# Side-chain choices in a minibinder for a luciferase domain-containing protein

The target is a luciferase domain-containing protein from Actinomycetes.

Target sequence: MAVDLSVLPPRKGPRPETTGREIPHDQLEDFSPPEIRDALVERAQRLPGVFTSPSLVSEPGSLALRLNRSNRPFLAFLHPSVDEFGHIHRSGFMHLAVPVEALPALTELGWIEPHPITRRAEFPDSIVMLYAPRDEDELEVAFTVLQASYEQAVA

Starting binder sequence: SILSLKELNQLYAKYAKEIDGILQKYWDAVEKGGIPYKDAVHQQNKDFEKLMDENPEDALLLQSLLI

In silico complex, binder last:
């Protein structure tokens, strides 16, 4: 059952500064407290079939969220040749593939921005930065978006 | 051109020392109090751009290691 992401609350305050169009694409402020980042990781690790490792397709320190699947829909993963549907950076922000139909709502609500790699045709338009959750309420939003990404990756 | 998993691992192995070196340089500068974090990240990213410019045959593929 798909989760309706358009009903999520808007993110409070201004968008955080990021490196914008640069690669690596990093959030520069409004980081997760360590306990919030740890909770996000723990929830991600409990999703059935998900395992974690250092990311092959992100800067060192990113924790990859992986599925061992041979059928990998193009829009659901960060790279066509890897089983990584998202990764969590040390400061708590994520890059992940989200349902493309949710991009307008998540953008309007202030939760995401596109990853600059999406300007390249070889990569799916679904890859976004999801801003680091700052508290328990934002953790619930971040996990809801992560769960939608996960459900797309396992479908 | 999309790299196979084997080719991604080979590209990673080829550039791991340079990538780690760039990251360590700016983390050391921040820890010593020499530059603000945000400036360090932008300067780090300029060094990654230079790495790509110096290795034009791998430049577009290096972006695949830095998603």
């Amino acid at each position: 059952m798909a989760v309706d992401l358009s009903v999520l609350p808007p993110r409070k305050g201004p968008r955080p500064e990021t490196t914008g169009r640069e690669i690596p694409h990093d959030q520069l402020e409004d980081f997760s407290p360590p306990e919030i980042r740890d909770a996000l990781v723990e929830r991600a690790q409990r999703l059935p079939g998900v395992f974690t490792s250092p990311s092959l397709v992100s800067e060192p320190g990113s924790l990859a969220l992986r599925l061992n699947r041979s059928n990998r829909p193009f829009l659901a993963f960060l790279h066509p040749s890897v089983d990584e549907f998202g990764h969590i950076h040390r400061s708590g922000f994520m890059h992940l593939a989200v349902p493309v139909e949710a991009l307008p709502a998540l953008t309007e609500l202030g939760w995401i921005e596109p990853h600059p790699i999406t300007r390249r045709a070889e990569f799916p338009d679904s890859i976004v930065m999801l801003y680091a959750p700052r508290d328990e309420d934002e953790l619930e939003v971040a996990f809801t978006v992560l769960q939608a990404s996960y459900e797309q990756a396992v479908a | 051109s999309i790299l196979s998993l084997k080719e991604l691992n080979q590209l990673y192995a080829k550039y791991a020392k340079e990538i780690d070196g760039i990251l360590q340089k700016y983390w050391d500068a921040v820890e010593k109090g020499g530059i603000p974090y945000k400036d360090a990240v932008h300067q780090q990213n300029k060094d990654f751009e230079k790495l790509m410019d110096e290795n034009p045959e791998d430049a577009l593929l290096l972006q695949s290691l830095l998603i």

Every structure and binding outcome here is a computed prediction, with nothing measured.

## Trial 1: Leu65 to Ala, Ile67 to Thr

These C-terminal binder mutations are expected to reduce affinity greatly. Originally, Leu65 and Ile67 make backbone hydrogen bonds to target Ser58 and Val57, and Ile67 nestles among target Val57, His87, His115 and Phe123. The mutant cannot be placed reliably, so lost hydrophobic packing is only a possible explanation. The starting sequence remains the working design.

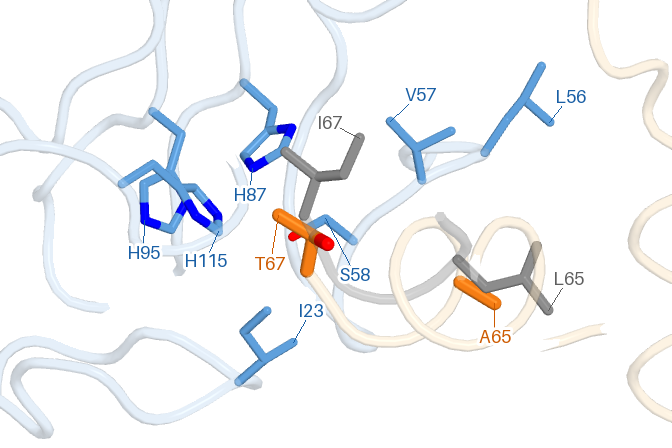
Ile67 to Thr and Leu65 to Ala, with old side chains gray, new ones orange and target residues, including Val57, Ser58 and His115, blue. Here and below, any dashes link polar atoms that lie close in one sampled model; the text goes by what most predictions agree on, which may be fewer bonds.

## Trial 2: Leu8 to Gln

With this mutation in helix 1, the binder is predicted to bind far more weakly. Leu8 rests against target His79, whereas Gln8 hydrogen-bonds to it, and the backbone of binder Ile67 changes partners too. A polar group must shed water to enter an interface, so the new bond may be poor compensation for nonpolar packing.

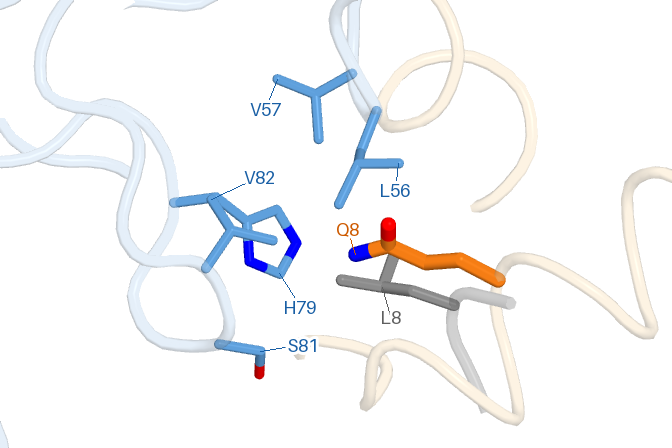
Leu8 to Gln, near target His79, Ser81 and Val82.

## Trial 3: Gln63 to Trp, Leu66 to Asn

The pair makes a much poorer predicted binder. Trp63, in helix 3, keeps target Ile23 and adds Ile117 and Arg120, while Asn66, in the terminal loop, keeps target Pro24 but loses Glu59. Binder Leu65 also loses its backbone bond, and binder Leu8 its packing. These losses may outweigh the larger ring's added reach.

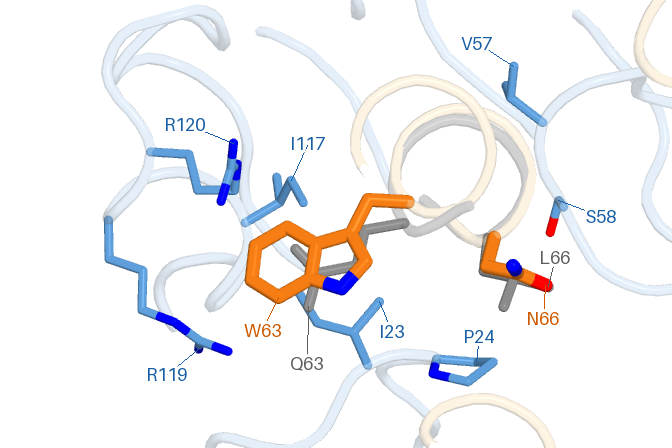
Leu66 to Asn and Gln63 to Trp, with target Ile23, Pro24 and Arg120.

## Trial 4: Ser64 to Tyr

This helix 3 mutation is predicted to impair binding. Ser64 only grazes target Val57, His79 and Phe123, while Tyr64 settles against Phe123. The added contact does not explain the decline.

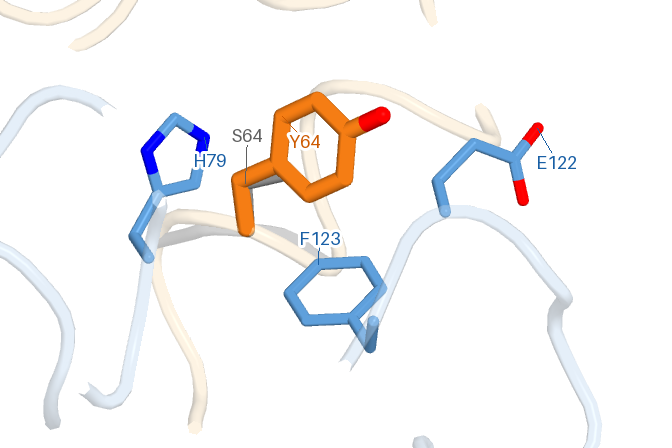
Ser64 to Tyr, beside target His79, Glu122 and Phe123.

## Trial 5: Asn9 to Leu, Leu60 to Asp, Leu66 to Ile, Ile67 to Asn

Together, these are expected to reduce affinity sharply. Beforehand, Asn9 in helix 1 hardly reaches target Leu56, Leu60 in helix 3 meets target Arg120, and Leu66 meets target Pro24 and Glu59. The mutant's placement is too uncertain to compare contacts. As in trial 1, a polar residue replaces the well-packed Ile67, a plausible but unisolated cause.

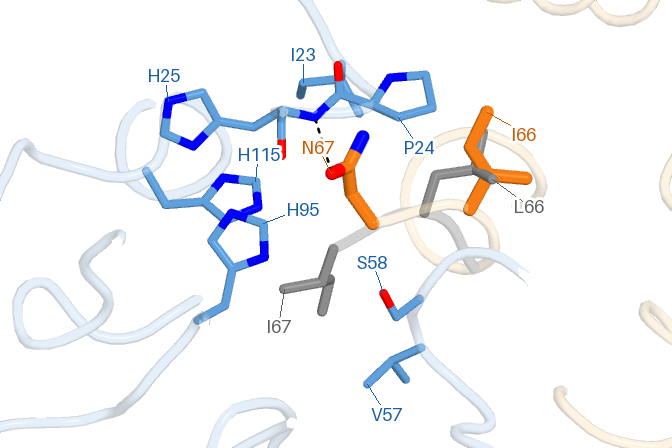
Ile67 to Asn and Leu66 to Ile, with target Pro24, Val57 and His115.

## Trial 6: Leu60 to Tyr, Ser64 to Trp

With both aromatics in helix 3, the design is predicted to bind more weakly. Tyr60 retains target Arg120 and adds a hydrogen bond to target Glu122, which binder Ile2 no longer touches. Trp64 covers target His79 and Phe123, which serine scarcely reaches. Alongside trial 4, this suggests that large rings suit position 64 poorly.

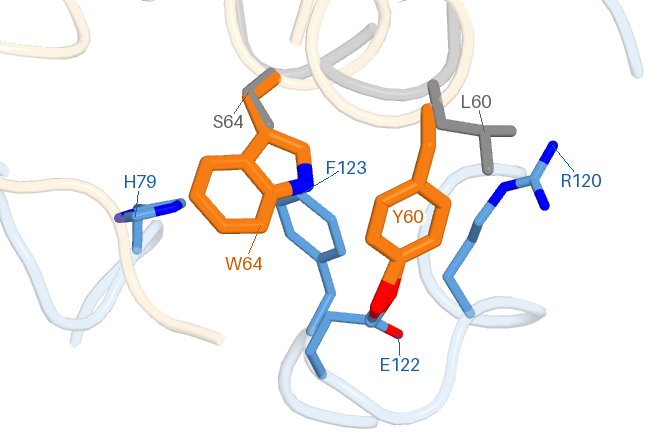
Ser64 to Trp and Leu60 to Tyr, with target His79, Arg120, Glu122 and Phe123.

## Trial 7: Ser64 to Gln

Glutamine here is predicted to improve binding, and it enters the working design. Unlike the short serine, Gln64 lies against target His79 and Phe123 and hydrogen-bonds to His79. Its flexible amide may supply both reach and a polar match that the rings miss. Elsewhere, binder Ile2 gains target Phe123, although binder His42 loses target Thr19 and Glu22.

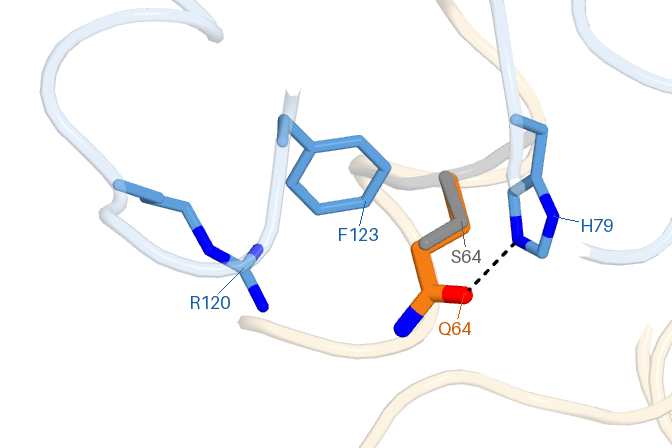
Ser64 to Gln, beside target His79, Arg120 and Phe123.

## Trial 8: Leu8 to Tyr, Trp27 to Glu, Tyr37 to Phe, Leu65 to Tyr

This variant is a far poorer predicted binder than the working design. Tyr8 keeps target His79 and adds Val57, and Phe37, in helix 2, keeps target Leu28 and Phe31. However, Glu27, in helix 1, gives up tryptophan's packing against target Arg90, and Tyr65 only skims the surface. Binder Leu66 also loses a backbone bond to target Val57. Any of these changes could contribute.

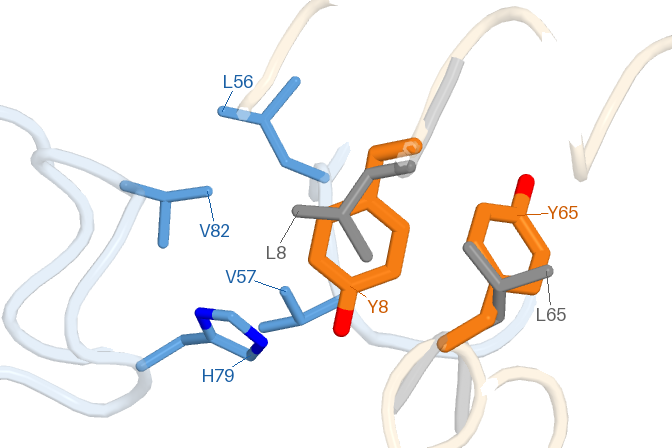
Leu8 to Tyr and Leu65 to Tyr, with target Leu56, Val57 and His79.

## Trial 9: Ile19 to Val, Asn45 to Asp, Phe48 to Met, Leu66 to Arg

The combination is predicted to impair binding severely. Asn45, in helix 2, hydrogen-bonds to target Glu22 and the Pro24 backbone. Asp45 lacks the amide donor and puts negative charge near target Glu22 and Asp26, so repulsion is a likely contributor. The shorter Val19, in helix 1, nearly loses target Pro60, while Met48 and Arg66 both retain target Pro24.

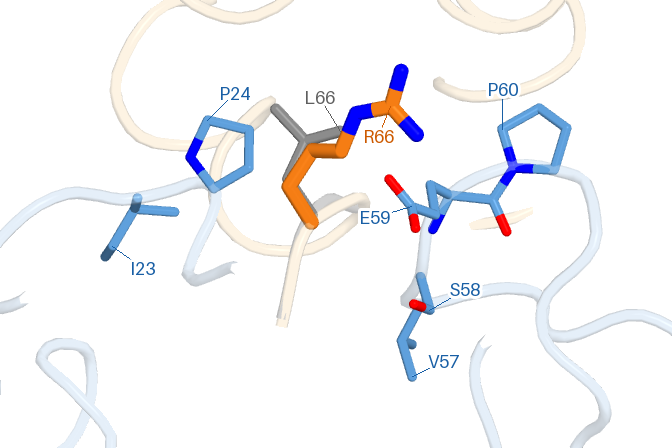
Leu66 to Arg, near target Pro24, Val57 and Glu59.

## Trial 10: Leu8 to Pro

Proline is expected to reduce affinity greatly. Position 8 loses target His79, and the binder's N-terminal loop loses contacts with target Pro80, Ser81 and Phe123. Proline has no backbone NH and may distort helix 1. Since glutamine is also costly here, leucine's own packing probably matters too.

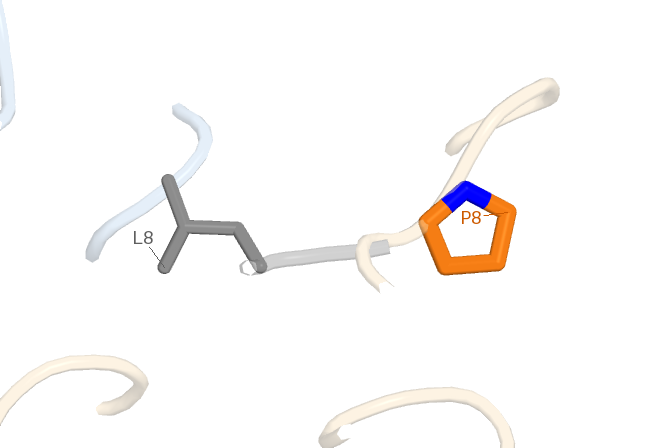
Leu8 to Pro, with the old binder superimposed on the new pose.

## Trial 11: Lys38 to Thr

Predicted binding is essentially unchanged by this helix 2 mutation, and the working design keeps lysine. Lys38 forms a salt bridge with target Glu17 and leans on Leu28, whereas Thr38 merely brushes target Leu28 and Phe31. The bridge appears dispensable, perhaps because water competes for the charges or because new contacts from binder Tyr37 and His42 compensate.

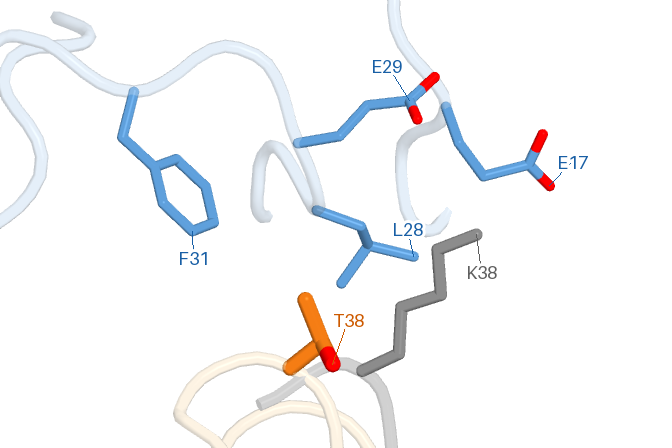
Lys38 to Thr, near target Glu17, Leu28 and Phe31.

## Trial 12: Leu8 to Ser, Tyr37 to Asp, Phe48 to Tyr, Met52 to Gln

This design is predicted to bind much more weakly. Ser8 lets go of target His79, and Asp37 of target Leu28 and Phe31. Further along helix 2, Tyr48 retains target Pro24, while Gln52 loses a marginal contact with target Ile23. Stripping packing from two separate patches probably explains the decline, though their shares cannot be separated.

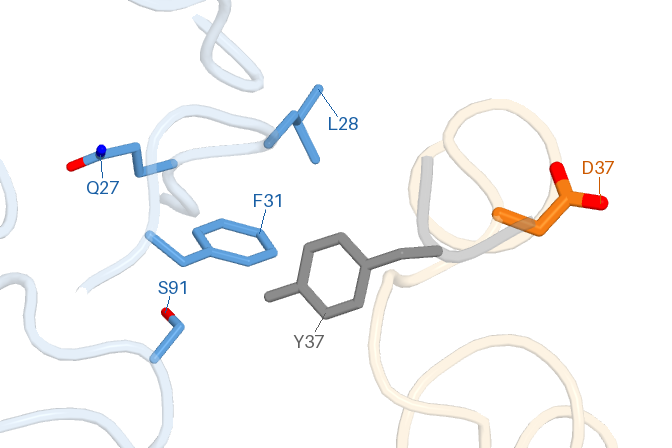
Tyr37 to Asp, near target Leu28 and Phe31.

## Trial 13: Tyr26 to Arg, His42 to Trp

These mutations are expected to enhance affinity greatly, and both join the working design. In helix 1, Tyr26 has no lasting target contact, but Arg26 forms a salt bridge with target Glu59. In helix 2, Trp42 spreads over target Thr19, Glu22 and Leu28, where histidine makes only glancing contact. Charge pairing, broader packing or both may outweigh the binder's lost contacts with target Pro60.

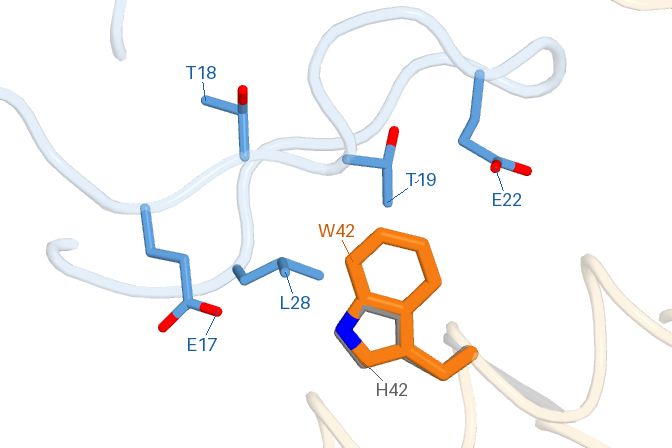
His42 to Trp, beside target Thr19, Glu22 and Leu28.

## Trial 14: Leu5 to Gln, Val41 to Thr, Gln63 to Glu, Gln64 to Trp

The result is a much poorer predicted binder. Position 5, in helix 1, stays peripheral, and Thr41, in helix 2, keeps target Asp26 and Leu28. Glu63 gains salt bridges to target Arg119 and Arg120. Trp64 adds packing against target Glu122 but forfeits the hydrogen bond to target His79. That fits the earlier results with rings at 64, although partly burying the Thr41 hydroxyl could also be costly.

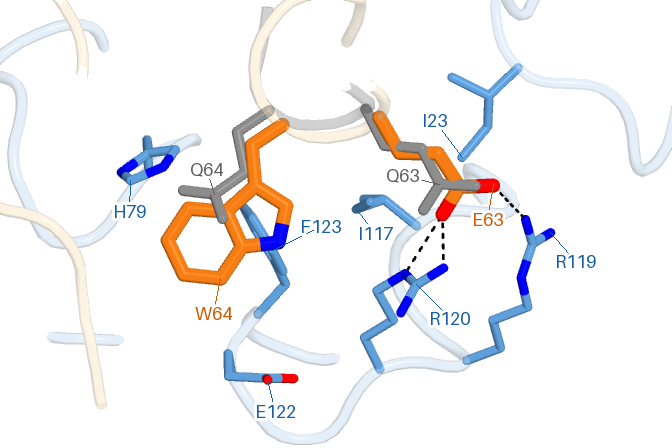
Gln64 to Trp and Gln63 to Glu, with target His79, Arg119, Arg120 and Phe123.

## Trial 15: Ile2 to Leu, Asn45 to Ile, Gln63 to Glu, Leu65 to Asn

Expected affinity stays about the same, so the working design stands. Leu2 adds target His79 to its contacts with Pro80, Glu122 and Phe123. Ile45 trades a hydrogen bond to target Pro24 for packing against Thr19 and Glu22. Glu63 turns a hydrogen bond with target Arg120 into a salt bridge, and position 65 remains marginal. Each mutation may be tolerated, or gains may cancel losses.

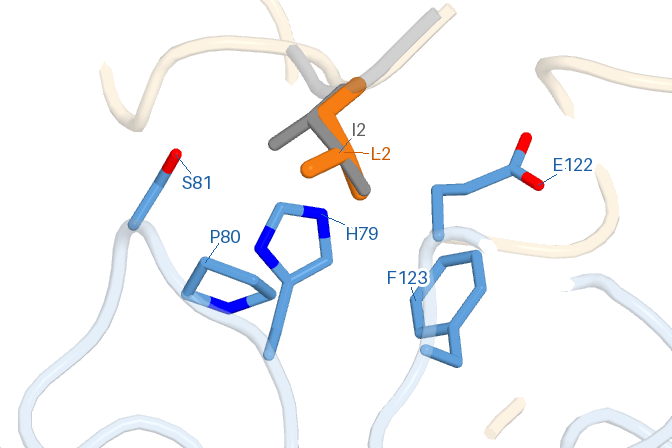
Ile2 to Leu, near target His79, Pro80 and Phe123.

## Trial 16: Leu23 to Trp, Trp42 to Lys, Glu49 to Lys, Gln63 to Leu

This variant is predicted to bind more tightly and becomes the working design. In helix 1, Leu23 contacts target Glu59, while Trp23 also spans target Pro24 and Pro60. Leu63 keeps target Ile23 but loses the hydrogen bond to target Arg120. Lys42 surrenders tryptophan's packing, and position 49, in helix 2, has no persistent contact before or after. Binder Arg26 gains a salt bridge to target Asp26. Broader packing and more positive charge near an acidic surface may both help, and Trp42 is evidently not essential in this combination.

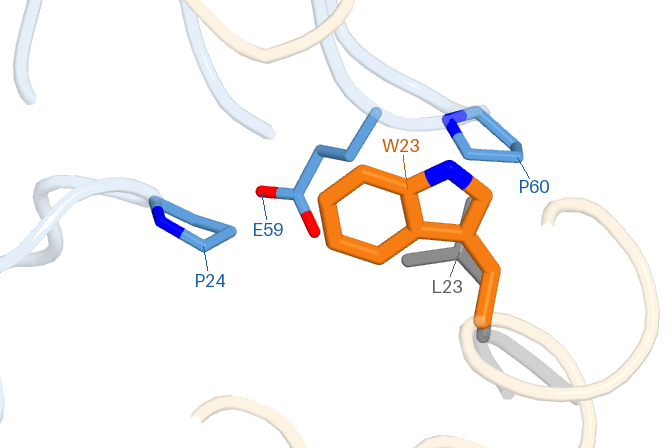
Leu23 to Trp, beside target Pro24, Glu59 and Pro60.

## The overall design and what the target wants

The trial 16 design is the best overall and is predicted to bind far more tightly than the start, with a confidently modelled interface. It carries Trp23, Arg26, Lys42, Lys49, Leu63 and Gln64.

Final binder sequence: SILSLKELNQLYAKYAKEIDGIWQKRWDAVEKGGIPYKDAVKQQNKDFKKLMDENPEDALLLLQLLI

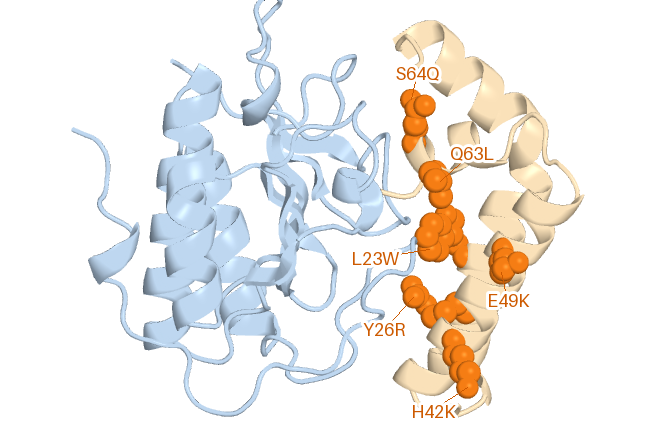
The final complex, with the target pale blue, the binder pale orange and side chains that differ from the start as orange spheres.

The predictions most clearly favor two binder residues around target His79, both tested by single mutations: leucine at 8 for nonpolar packing, and glutamine at 64 for packing plus a hydrogen bond.

Less directly, the combined mutations and modelled contacts favor a hydrophobic binder tail, Leu66 and Ile67, with its backbone paired to target Val57. They also support an aromatic at 37 against target Leu28 and Phe31, tryptophan at 23 against target Pro24 and Pro60, tryptophan at 27 against target Arg90, and arginine at 26 to pair with target Asp26 and Glu59. Binder position 45 appears to suit an uncharged residue, while 38 and 42 look more flexible.

The predictions argue against glutamine or proline at 8 and large rings at 64, and more tentatively against aspartate at 37 or 45 and polar residues at 66 or 67. Extra contacts alone do not ensure tighter predicted binding.